Side chains at the interface of an EngB minibinder

Our target is the probable GTP-binding protein EngB from Acidobacterium capsulatum.

Target sequence: MQVYPKFMRSAMATEHFPPVTAPEFAFLGRSNVGKSSLINALLGSKQAKVSSTPGRTRAINFFSLTTSPERQQPNFLFADLPGYGYAKISKSISAEWPKFIEPYLAERPSLALCLCLVDSNIPPQPSDAQLTEFLRSIGRPYLVVATKADRLSGNGRTKAKQTLSRALEAENLLLCSAKTGLGMKELWGEIHRVAAEATEAMKQNQRPPSA

Starting minibinder: DIIKRLMKKLESLLKQFNAVKKTDKKKGVELSEQILKVADELKKEFKKRGLTFSEKARRVISTIRLQKYFNRKAAAQ

The predicted pose of the binder on its target:
Amino acid sequence: MQVYPKFMRSAMATEHFPPVTAPEFAFLGRSNVGKSSLINALLGSKQAKVSSTPGRTRAINFFSLTTSPERQQPNFLFADLPGYGYAKISKSISAEWPKFIEPYLAERPSLALCLCLVDSNIPPQPSDAQLTEFLRSIGRPYLVVATKADRLSGNGRTKAKQTLSRALEAENLLLCSAKTGLGMKELWGEIHRVAAEATEAMKQNQRPPSA
Amino acid sequence: DIIKRLMKKLESLLKQFNAVKKTDKKKGVELSEQILKVADELKKEFKKRGLTFSEKARRVISTIRLQKYFNRKAAAQ
């Protein structure tokens, strides 16, 4: 399925968040995990401004996506969150991030799935485990996306998946590479499935059909 | 046990919510608010014991938040 992305806005405060109109997918990860590259690969080289200050931006960058070129209402949004650094995530994840990030993750009604990006080539990191624990504690669904998997052998991918799944308590983990396209079809499959489920939930709360 | 009581309450509220969610938007909003309040109480008790919500529970909570938001908008006109 082809998508038509458009940069929507950067949010530096909760009052900057866009109207709640469509399901949202948050992209999270340590700085330099390859988040910008993965987002650009998903957007299909359309010139989204995800990389204007990658890993150093303090804003949430929202992109609207439609499934046909003439449609104006987004089918879903991508939310590119600021990367986090080497320091431990404290009791409050906002100790690492601007204060508006935790309200987005905890309270945003249209946030349908958190995509937790981790580097498949390194051992599980404490900050990534603290993030997934935080998401579990606030009741947010997440999918672990292990990036840069093209650098691993087949045996290396199996070991990385087992190790990362255990450490991050991930029932589903995808190995992906923005460079080679590995796992990207499966990632899109999960995104579309979750978006369809969330959109159906929104429609069930609309006005009853006309008589 | 407080977790057991809260889980039973959550189950009861979910049954009520599913019975009315398509036919009574105002009641649906009220039940969604109660469900999320019980979920918050469970979160506090889970934290004391080092527990967290399962994947299935997280999906249910996410859907309830979305449904509550749009039910409230519809009720407010």
């Amino acid at each position: 399925m082809q998508v038509y992305p458009k940069f929507m806005r950067s949010a530096m405060a909760t009052e900057h968040f866009p109207p709640v109109t469509a399901p949202e997918f948050a992209f999270l990860g340590r700085s330099n995990v390859g988040k910008s590259s993965l987002i650009n690969a998903l957007l299909g080289s359309k010139q989204a401004k995800v990389s204007s200050t990658p890993g150093r931006t303090r804003a949430i960058n929202f992109f609207s996506l439609t499934t046909s070129p003439e449609r104006q209402q987004p089918n879903f949004l991508f939310a590119d969150l600021p990367g986090y650094g080497y320091a431990k995530i404290s009791k409050s994840i906002s100790a690492e991030w601007p204060k508006f990030i935790e309200p987005y993750l905890a309270e945003r009604p249209s946030l349908a799935l958190c995509l937790c990006l981790v580097d498949s080539n390194i051992p599980p990191q404490p900050s990534d485990a603290q993030l997934t624990e935080f998401l579990r504690s606030i009741g947010r669904p997440y999918l672990v996306v292990a990036t840069k998997a093209d650098r691993l052998s087949g045996n290396g991918r199996t070991k990385a998946k087992q190790t990362l799944s255990r450490a991050l308590e991930a029932e589903n983990l995808l190995l992906c590479s923005a460079k080679t396209g590995l796992g990207m079809k499966e990632l899109w499959g999960e995104i579309h499935r979750v978006a369809a489920e969330a959109t159906e939930a929104m429609k069930q709360n609309q006005r009853p059909p006309s008589a | 046990d407080i977790i057991k009581r809260l889980m039973k309450k959550l189950e009861s509220l979910l049954k009520q919510f599913n019975a009315v969610k398509k036919t009574d938007k105002k009641k649906g909003v009220e039940l969604s608010e109660q469900i999320l309040k019980v979920a918050d109480e469970l979160k506090k008790e889970f934290k004391k014991r080092g527990l967290t919500f399962s994947e299935k529970a997280r999906r249910v909570i996410s859907t309830i938040r979305l449904q509550k938001y749009f039910n409230r908008k519809a009720a407010a006109q």

Every structure and binding effect I'll describe was computed rather than measured.

We begin with F53I+R65L+F70D. Following these mutations, predicted binding was greatly reduced from the start, and the binder had no reliable placement. Its F53 had only grazed EngB, R65 had sat near the like-charged target R140, and F70 had rested on target V20 and M202. A charged aspartate probably suited that greasy patch poorly, though three things changed at once.

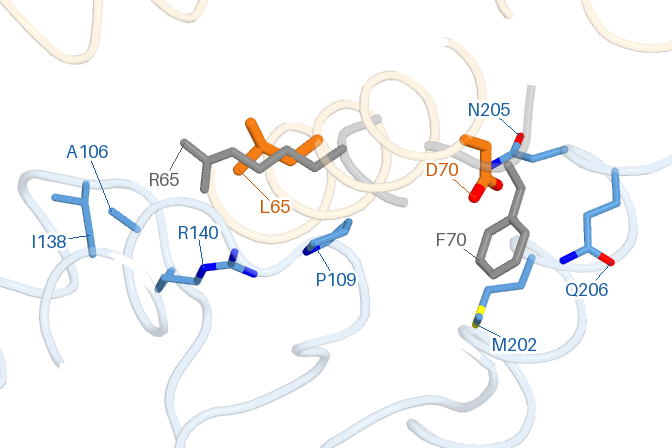
R65L and F70D, with old side chains in gray, new ones in orange, and target residues including P109, R140 and M202 in blue. Dashes in these pictures mark polar contacts in a single prediction; the text goes by what most predictions agree on, which may be fewer bonds.

The next step was T52L+R58Y+T63S. Basically, it pushed predicted binding far downward, leaving no convincing complex. The binder's loop residue T52 had touched target R136 and S137, while T63 had hardly reached the target. Its R58, on helix 3, had lain against target R136 and G139 through Y142, hydrogen bonding to the backbone of R140. I suspect a rigid tyrosine could not reproduce that fit.

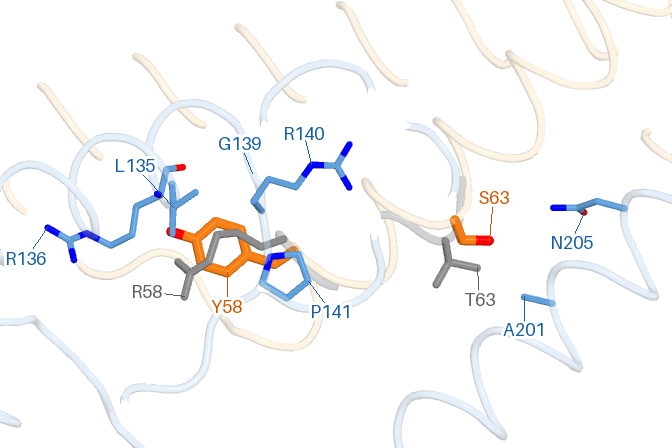
R58Y and T63S beside target R136, R140, P141 and A201.

If I had to sum up the prediction for E55H+T63I in a word, it'd be better. On helix 3, E55 had touched target E171, whereas histidine lay against target P141. Isoleucine reached target E197 and A198, and the binder's R59 gained a salt bridge to E197, although its K25 lost a hydrogen bond to target Q206. Relief of charge repulsion and fuller packing may both have helped. This became the best design so far, and both mutations were carried forward.

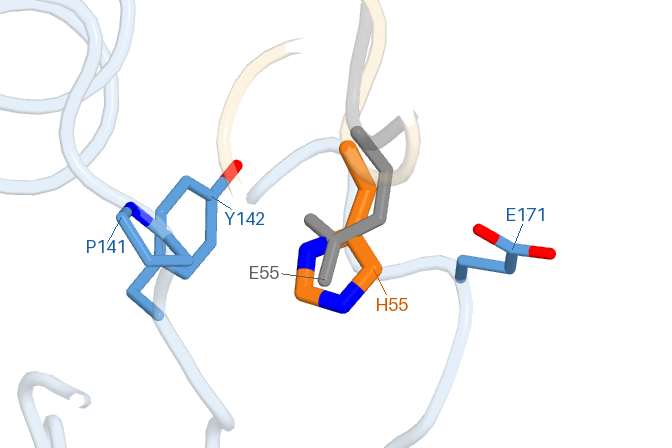
E55H beside target P141, Y142 and E171.

Following K43Y+Q67I+A74T, modelled binding was sharply reduced, with no dependable pose. The binder's K43, on helix 2, had touched target I138. Its Q67 had met target A201 and made a backbone hydrogen bond with N205, while its A74 had no regular partner. These contacts did not single out a cause.

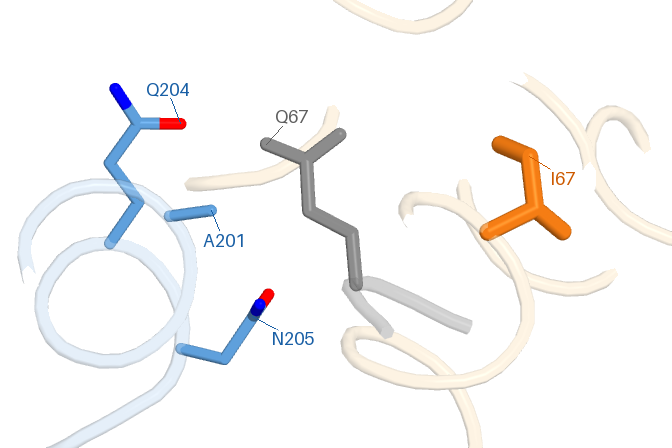
Q67I laid onto the earlier design's pose, near target A201, Q204 and N205.

Then came L66P+Y69Q+A74Q, which basically pushed expected binding steeply downward and left the placement uncertain. The binder's L66 had nestled among target S110, A198 and M202, and its Y69 had covered target V20 and P109. Proline lacks the backbone NH that a helix relies on, so it may have distorted helix 3 just as glutamine removed an aromatic surface.

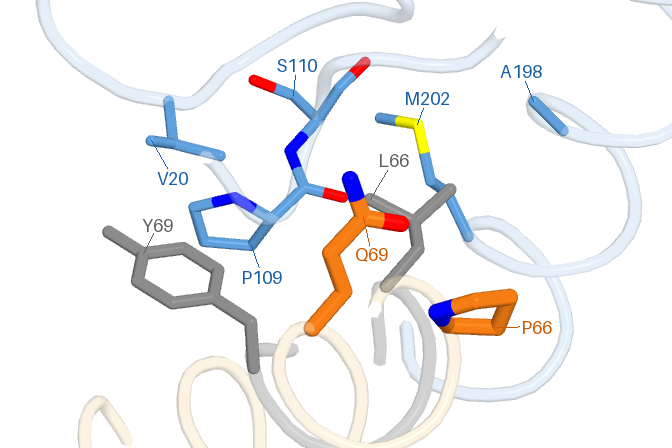
L66P and Y69Q laid onto the earlier design's pose, near target V20, P109, A198 and M202.

My word for the prediction on D40E+R65Y would be worse, and by a lot. No trustworthy complex emerged. The binder's D40, on helix 2, had made no lasting contact, and glutamate kept its charge, so my suspicion fell on position 65. Arginine there may have been useful despite the nearby positive charge of target R140.

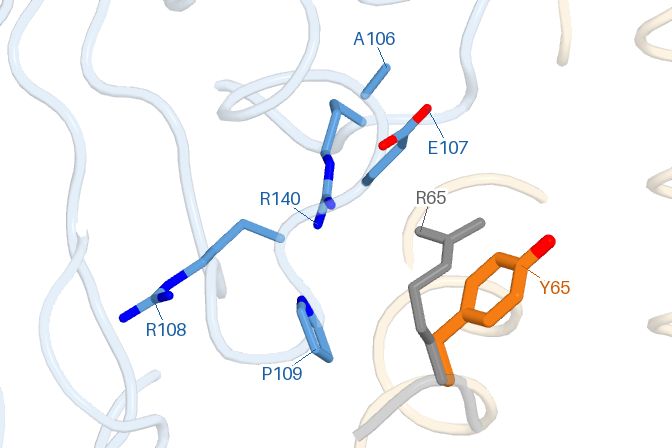
R65Y beside target A106, P109 and R140.

Following L66V+A74I, computed binding was greatly reduced, and the binder found no clear seat. Valine is shorter than leucine and less comfortable in a helix, so it may have loosened the contact with target S110, A198 and M202. But binder position 74, previously without a steady partner, also received a branched side chain, and I couldn't separate the two effects.

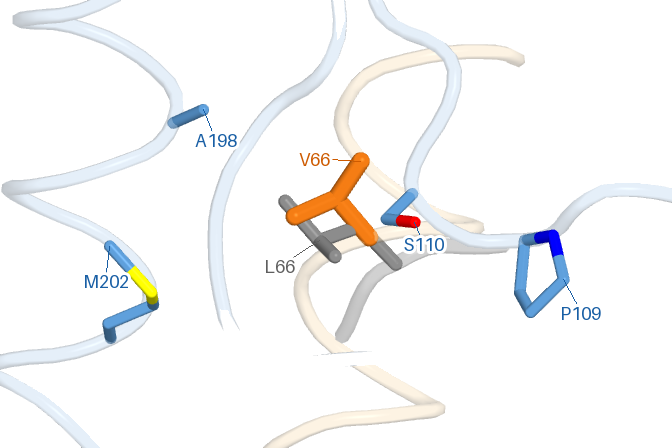
L66V beside target P109, S110, A198 and M202.

Next was K43P+L66Y. Basically, this drove predicted binding a long way down, without a credible pose. Proline may have disturbed helix 2 where lysine had met target I138, and tyrosine may have been too bulky for leucine's place beside target A198 and M202.

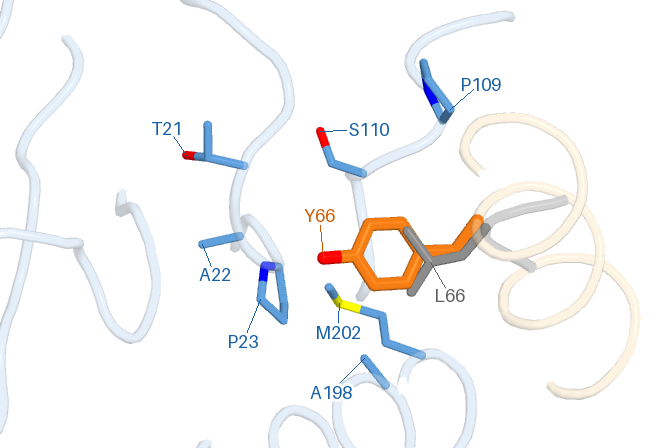
L66Y beside target P23, S110, A198 and M202.

If I had to sum up K21R+R58K+F70W, I'd say much worse in the prediction, with the placement unresolved. The binder's loop residue K21 had only brushed EngB. Lysine at binder position 58 kept the charge but lacked arginine's flat, hydrogen-bonding tip, which may have mattered along target G139 to Y142. Tryptophan could equally have crowded target V20, T21 and M202, where phenylalanine had fitted.

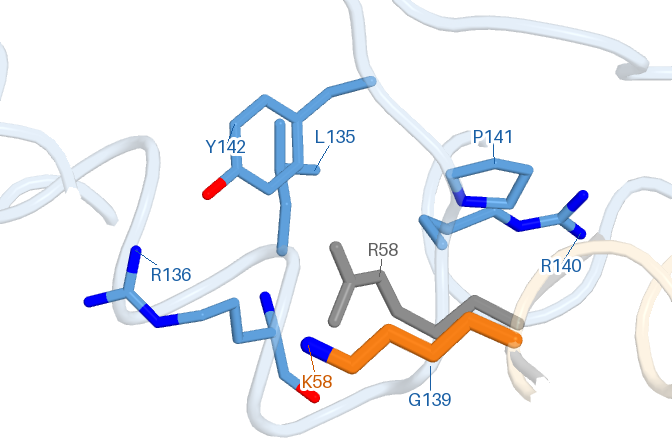
R58K beside target R136, G139, R140, P141 and Y142.

Following T52E+R65E, expected binding was severely reduced. The binder's T52 had touched target R136, and its R65 had been near target R140, so both glutamates looked like natural partners for an arginine. Yet no reliable complex formed in the calculation, and simple charge pairing did not explain the result.

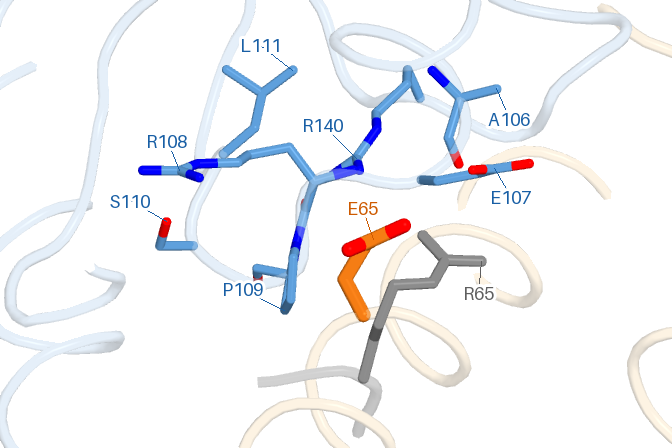
R65E laid onto the earlier design's pose, near target E107, R108, P109 and R140.

That brings us to S62A+Q67Y. Basically, it pushed predicted binding far upward. Both helix 3 positions kept their neighbours, alanine against target P141 and tyrosine against target A201, though the backbone hydrogen bond from position 67 to target N205 disappeared. The pose shifted: the binder's K22 gained packing and a salt bridge with target E200, its K25 bonded to the backbone of target K203, and its H55 left P141. Alanine favors helices and may have suited the nonpolar proline ring, but neither mutation was tested alone. Both were carried forward in the new best design so far.

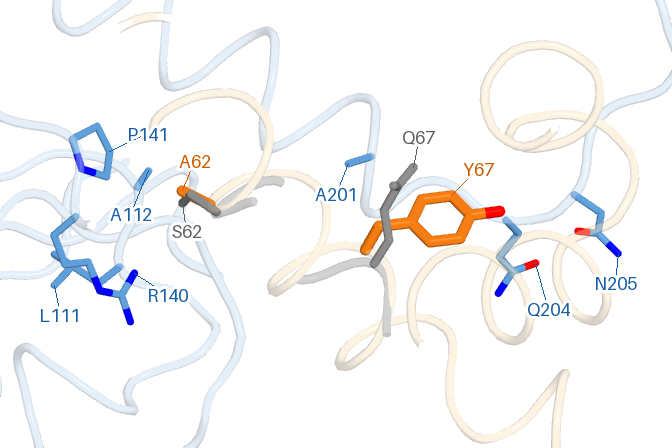
S62A and Q67Y beside target P141, A201 and N205.

In a word, the prediction for K25L+L66V was neutral, so neither mutation was kept. Leucine at binder position 25, on helix 2, still touched target Q204 but gave up the hydrogen bonds to K203 and N205. Valine only skimmed the target patch around A198 and M202, and the binder's K22 lost its packing against target E200. Those losses did not explain an unchanged result, but evidently this design could tolerate valine at 66.

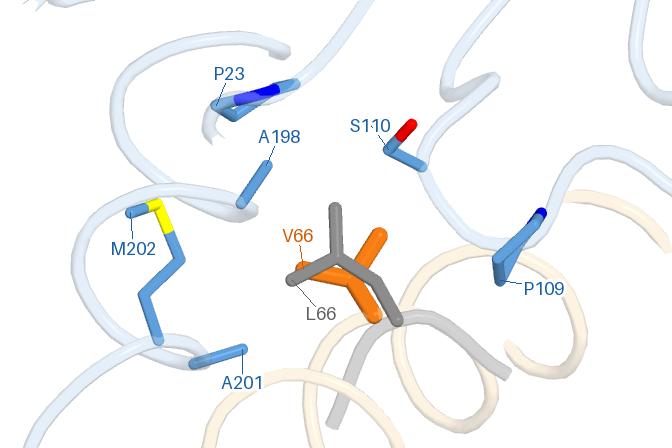
L66V beside target S110, A198, A201 and M202.

Following D24Q+L66S, modelled binding was drastically reduced, and the pose became uncertain. The binder's D24, in a loop, had no consistent contact with EngB. The likelier cause was therefore serine, small and polar, replacing the leucine that had covered target A198 and M202.

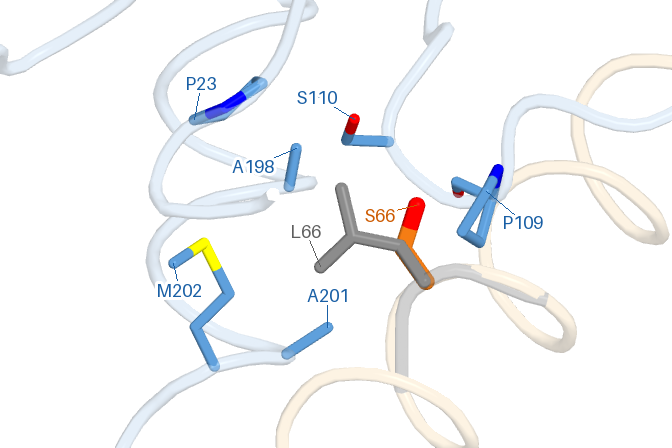
L66S laid onto the earlier design's pose, near target S110, A198 and M202.

Basically, A62T+Y69W+F70L sent computed binding far downward. Threonine made only glancing contact around target P141, where alanine had sat snugly. Tryptophan still met target V20 and P109, and leucine still met M202. Elsewhere, the binder's K43 and H55 gained contacts, but its K22, K25 and I63 lost packing against target E200, N205 and E197, respectively. Perhaps the larger residue at 62 nudged the helix out of place, although the two aromatic replacements could also have contributed.

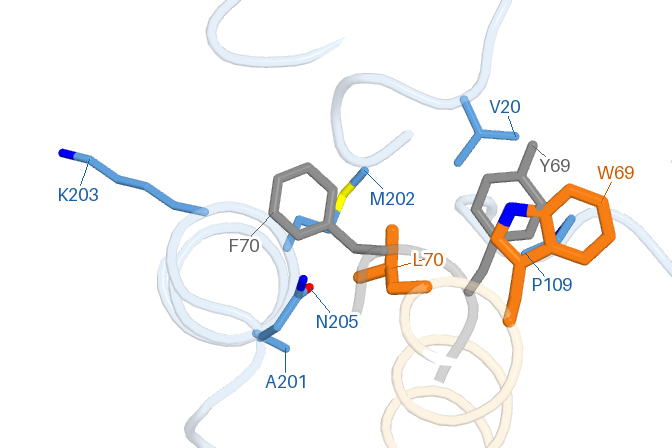
F70L and Y69W beside target V20, P109 and M202.

Asked to sum up R58V+Y69V, I'd call its predicted binding far worse. Valine at binder position 58 still touched target R140 and P141, but lost R136, G139, Y142 and the hydrogen bond to the R140 backbone. Valine at 69 kept tyrosine's partners, target V20 and P109. The binder's K25 and H55 also lost hydrogen bonds to the target backbone. The contacts pointed mainly to the missing arginine, without isolating it.

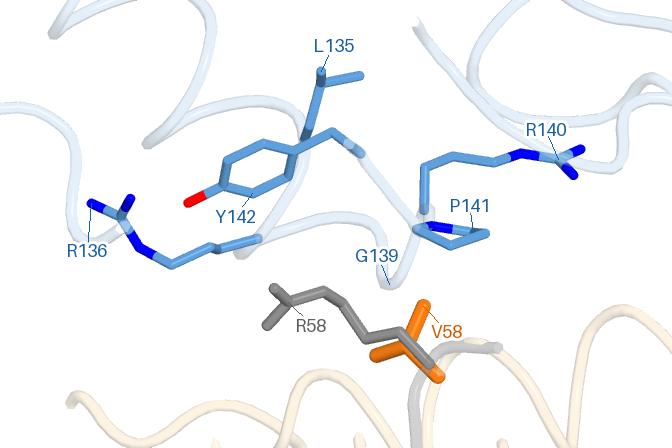
R58V beside target R136, G139, R140, P141 and Y142.

Following I63R+L66F, expected binding was again heavily reduced, with no well-defined complex. The binder's I63 and L66 had both leaned on target A198, flanked by E197 and M202. Arginine might have paired with target E197, but two larger side chains on neighbouring helical turns probably overfilled the space.

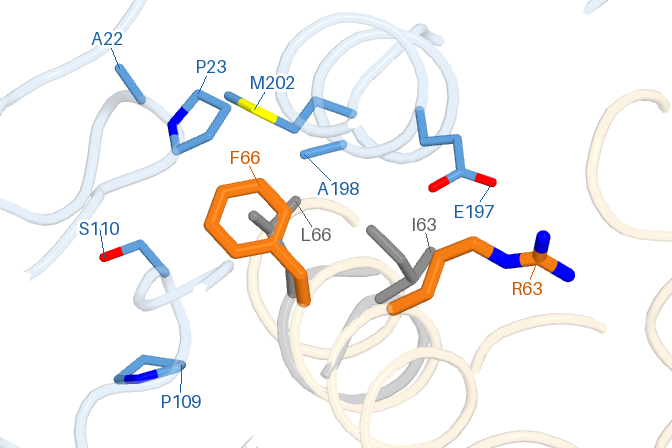
L66F and I63R laid onto the earlier design's pose, near target S110, E197, A198 and M202.

Then we had R65P+L66V+Y67W, which basically pushed modelled binding steeply downward and gave no secure placement. These consecutive binder positions had faced target R140, the patch around M202, and A201. Since valine at 66 had been tolerated in this same design, I'd suspect the proline within helix 3, or perhaps the bulky tryptophan.

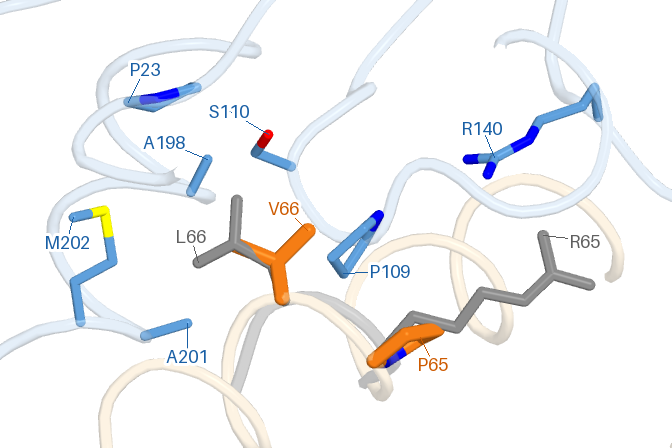
L66V and R65P laid onto the earlier design's pose, near target S110, R140, A198 and M202.

If I had to put the prediction for K25P+K43R+Y67Q in a word, it'd be better. Where lysine had barely reached target S137 and I138, the binder's R43 lay against both and hydrogen bonded to the S137 backbone. Proline at 25 had no steady contact, while the restored glutamine at 67 stayed on target A201, now joined by the binder's I63. Its K22 lost packing on target E200, and its N71 lost a hydrogen bond to target A201. Arginine's longer reach plausibly outweighed those losses, though it wasn't tested alone. All three mutations were kept.

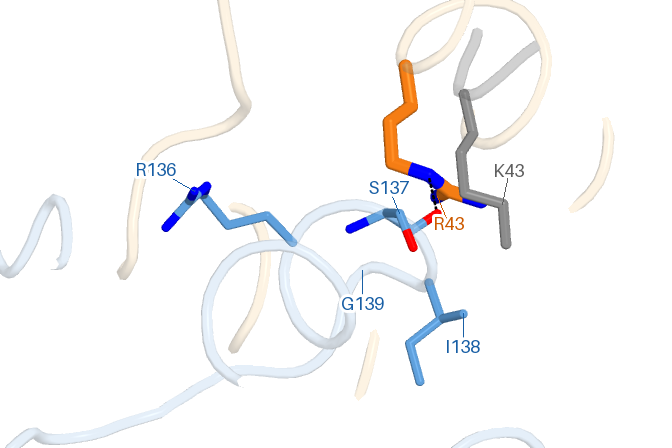
K43R beside target R136, S137, I138 and G139.

That step gave the best design overall, with a confidently modelled interface and predicted binding far better than the start. Its net changes were K25P+K43R+E55H+S62A+T63I.

Final sequence: DIIKRLMKKLESLLKQFNAVKKTDPKKGVELSEQILKVADELRKEFKKRGLTFSHKARRVIAIIRLQKYFNRKAAAQ

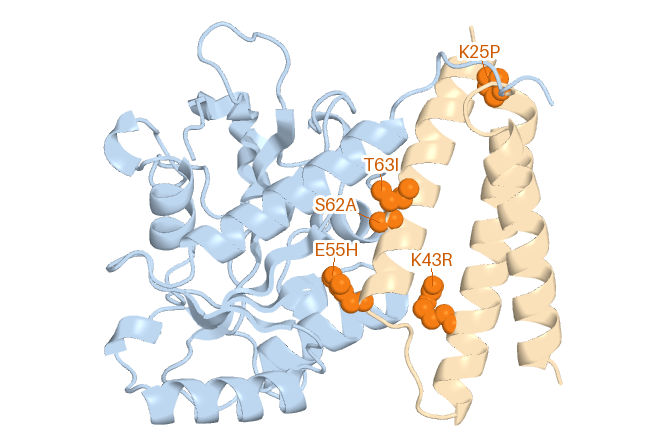
The whole final complex, with EngB in pale blue, the binder in pale orange and side chains that differ from the start as orange spheres.

So what did EngB want from a binder? The predictions favored an interface carried by helix 3, with arginine at 58 stretched along target G139 to Y142 and bonded to the backbone. They favored histidine at 55 near target E171, a small alanine at 62 against target P141, and isoleucine at 63 against target E197, A198 and A201, with the binder's R59 forming a salt bridge to E197. Farther along, they favored leucine at 66 on target A198 and M202, and the binder's aromatic Y69 and F70 over target V20, P109 and M202. From helix 2, arginine at 43 added a hold on target S137. Binder position 67 accepted glutamine or tyrosine, and the contacts from position 25 appeared dispensable.

Because the mutations came in groups, what to avoid remains an inference. The predictions went against polar or aromatic residues at binder position 66, where valine was tolerated only once, and against proline within helix 3. They also went against every variant that replaced the binder's R58, R65, Y69 or F70. That R65 ended up hydrogen bonded to the backbone of target I138, and the predictions favored keeping it even beside another positive charge.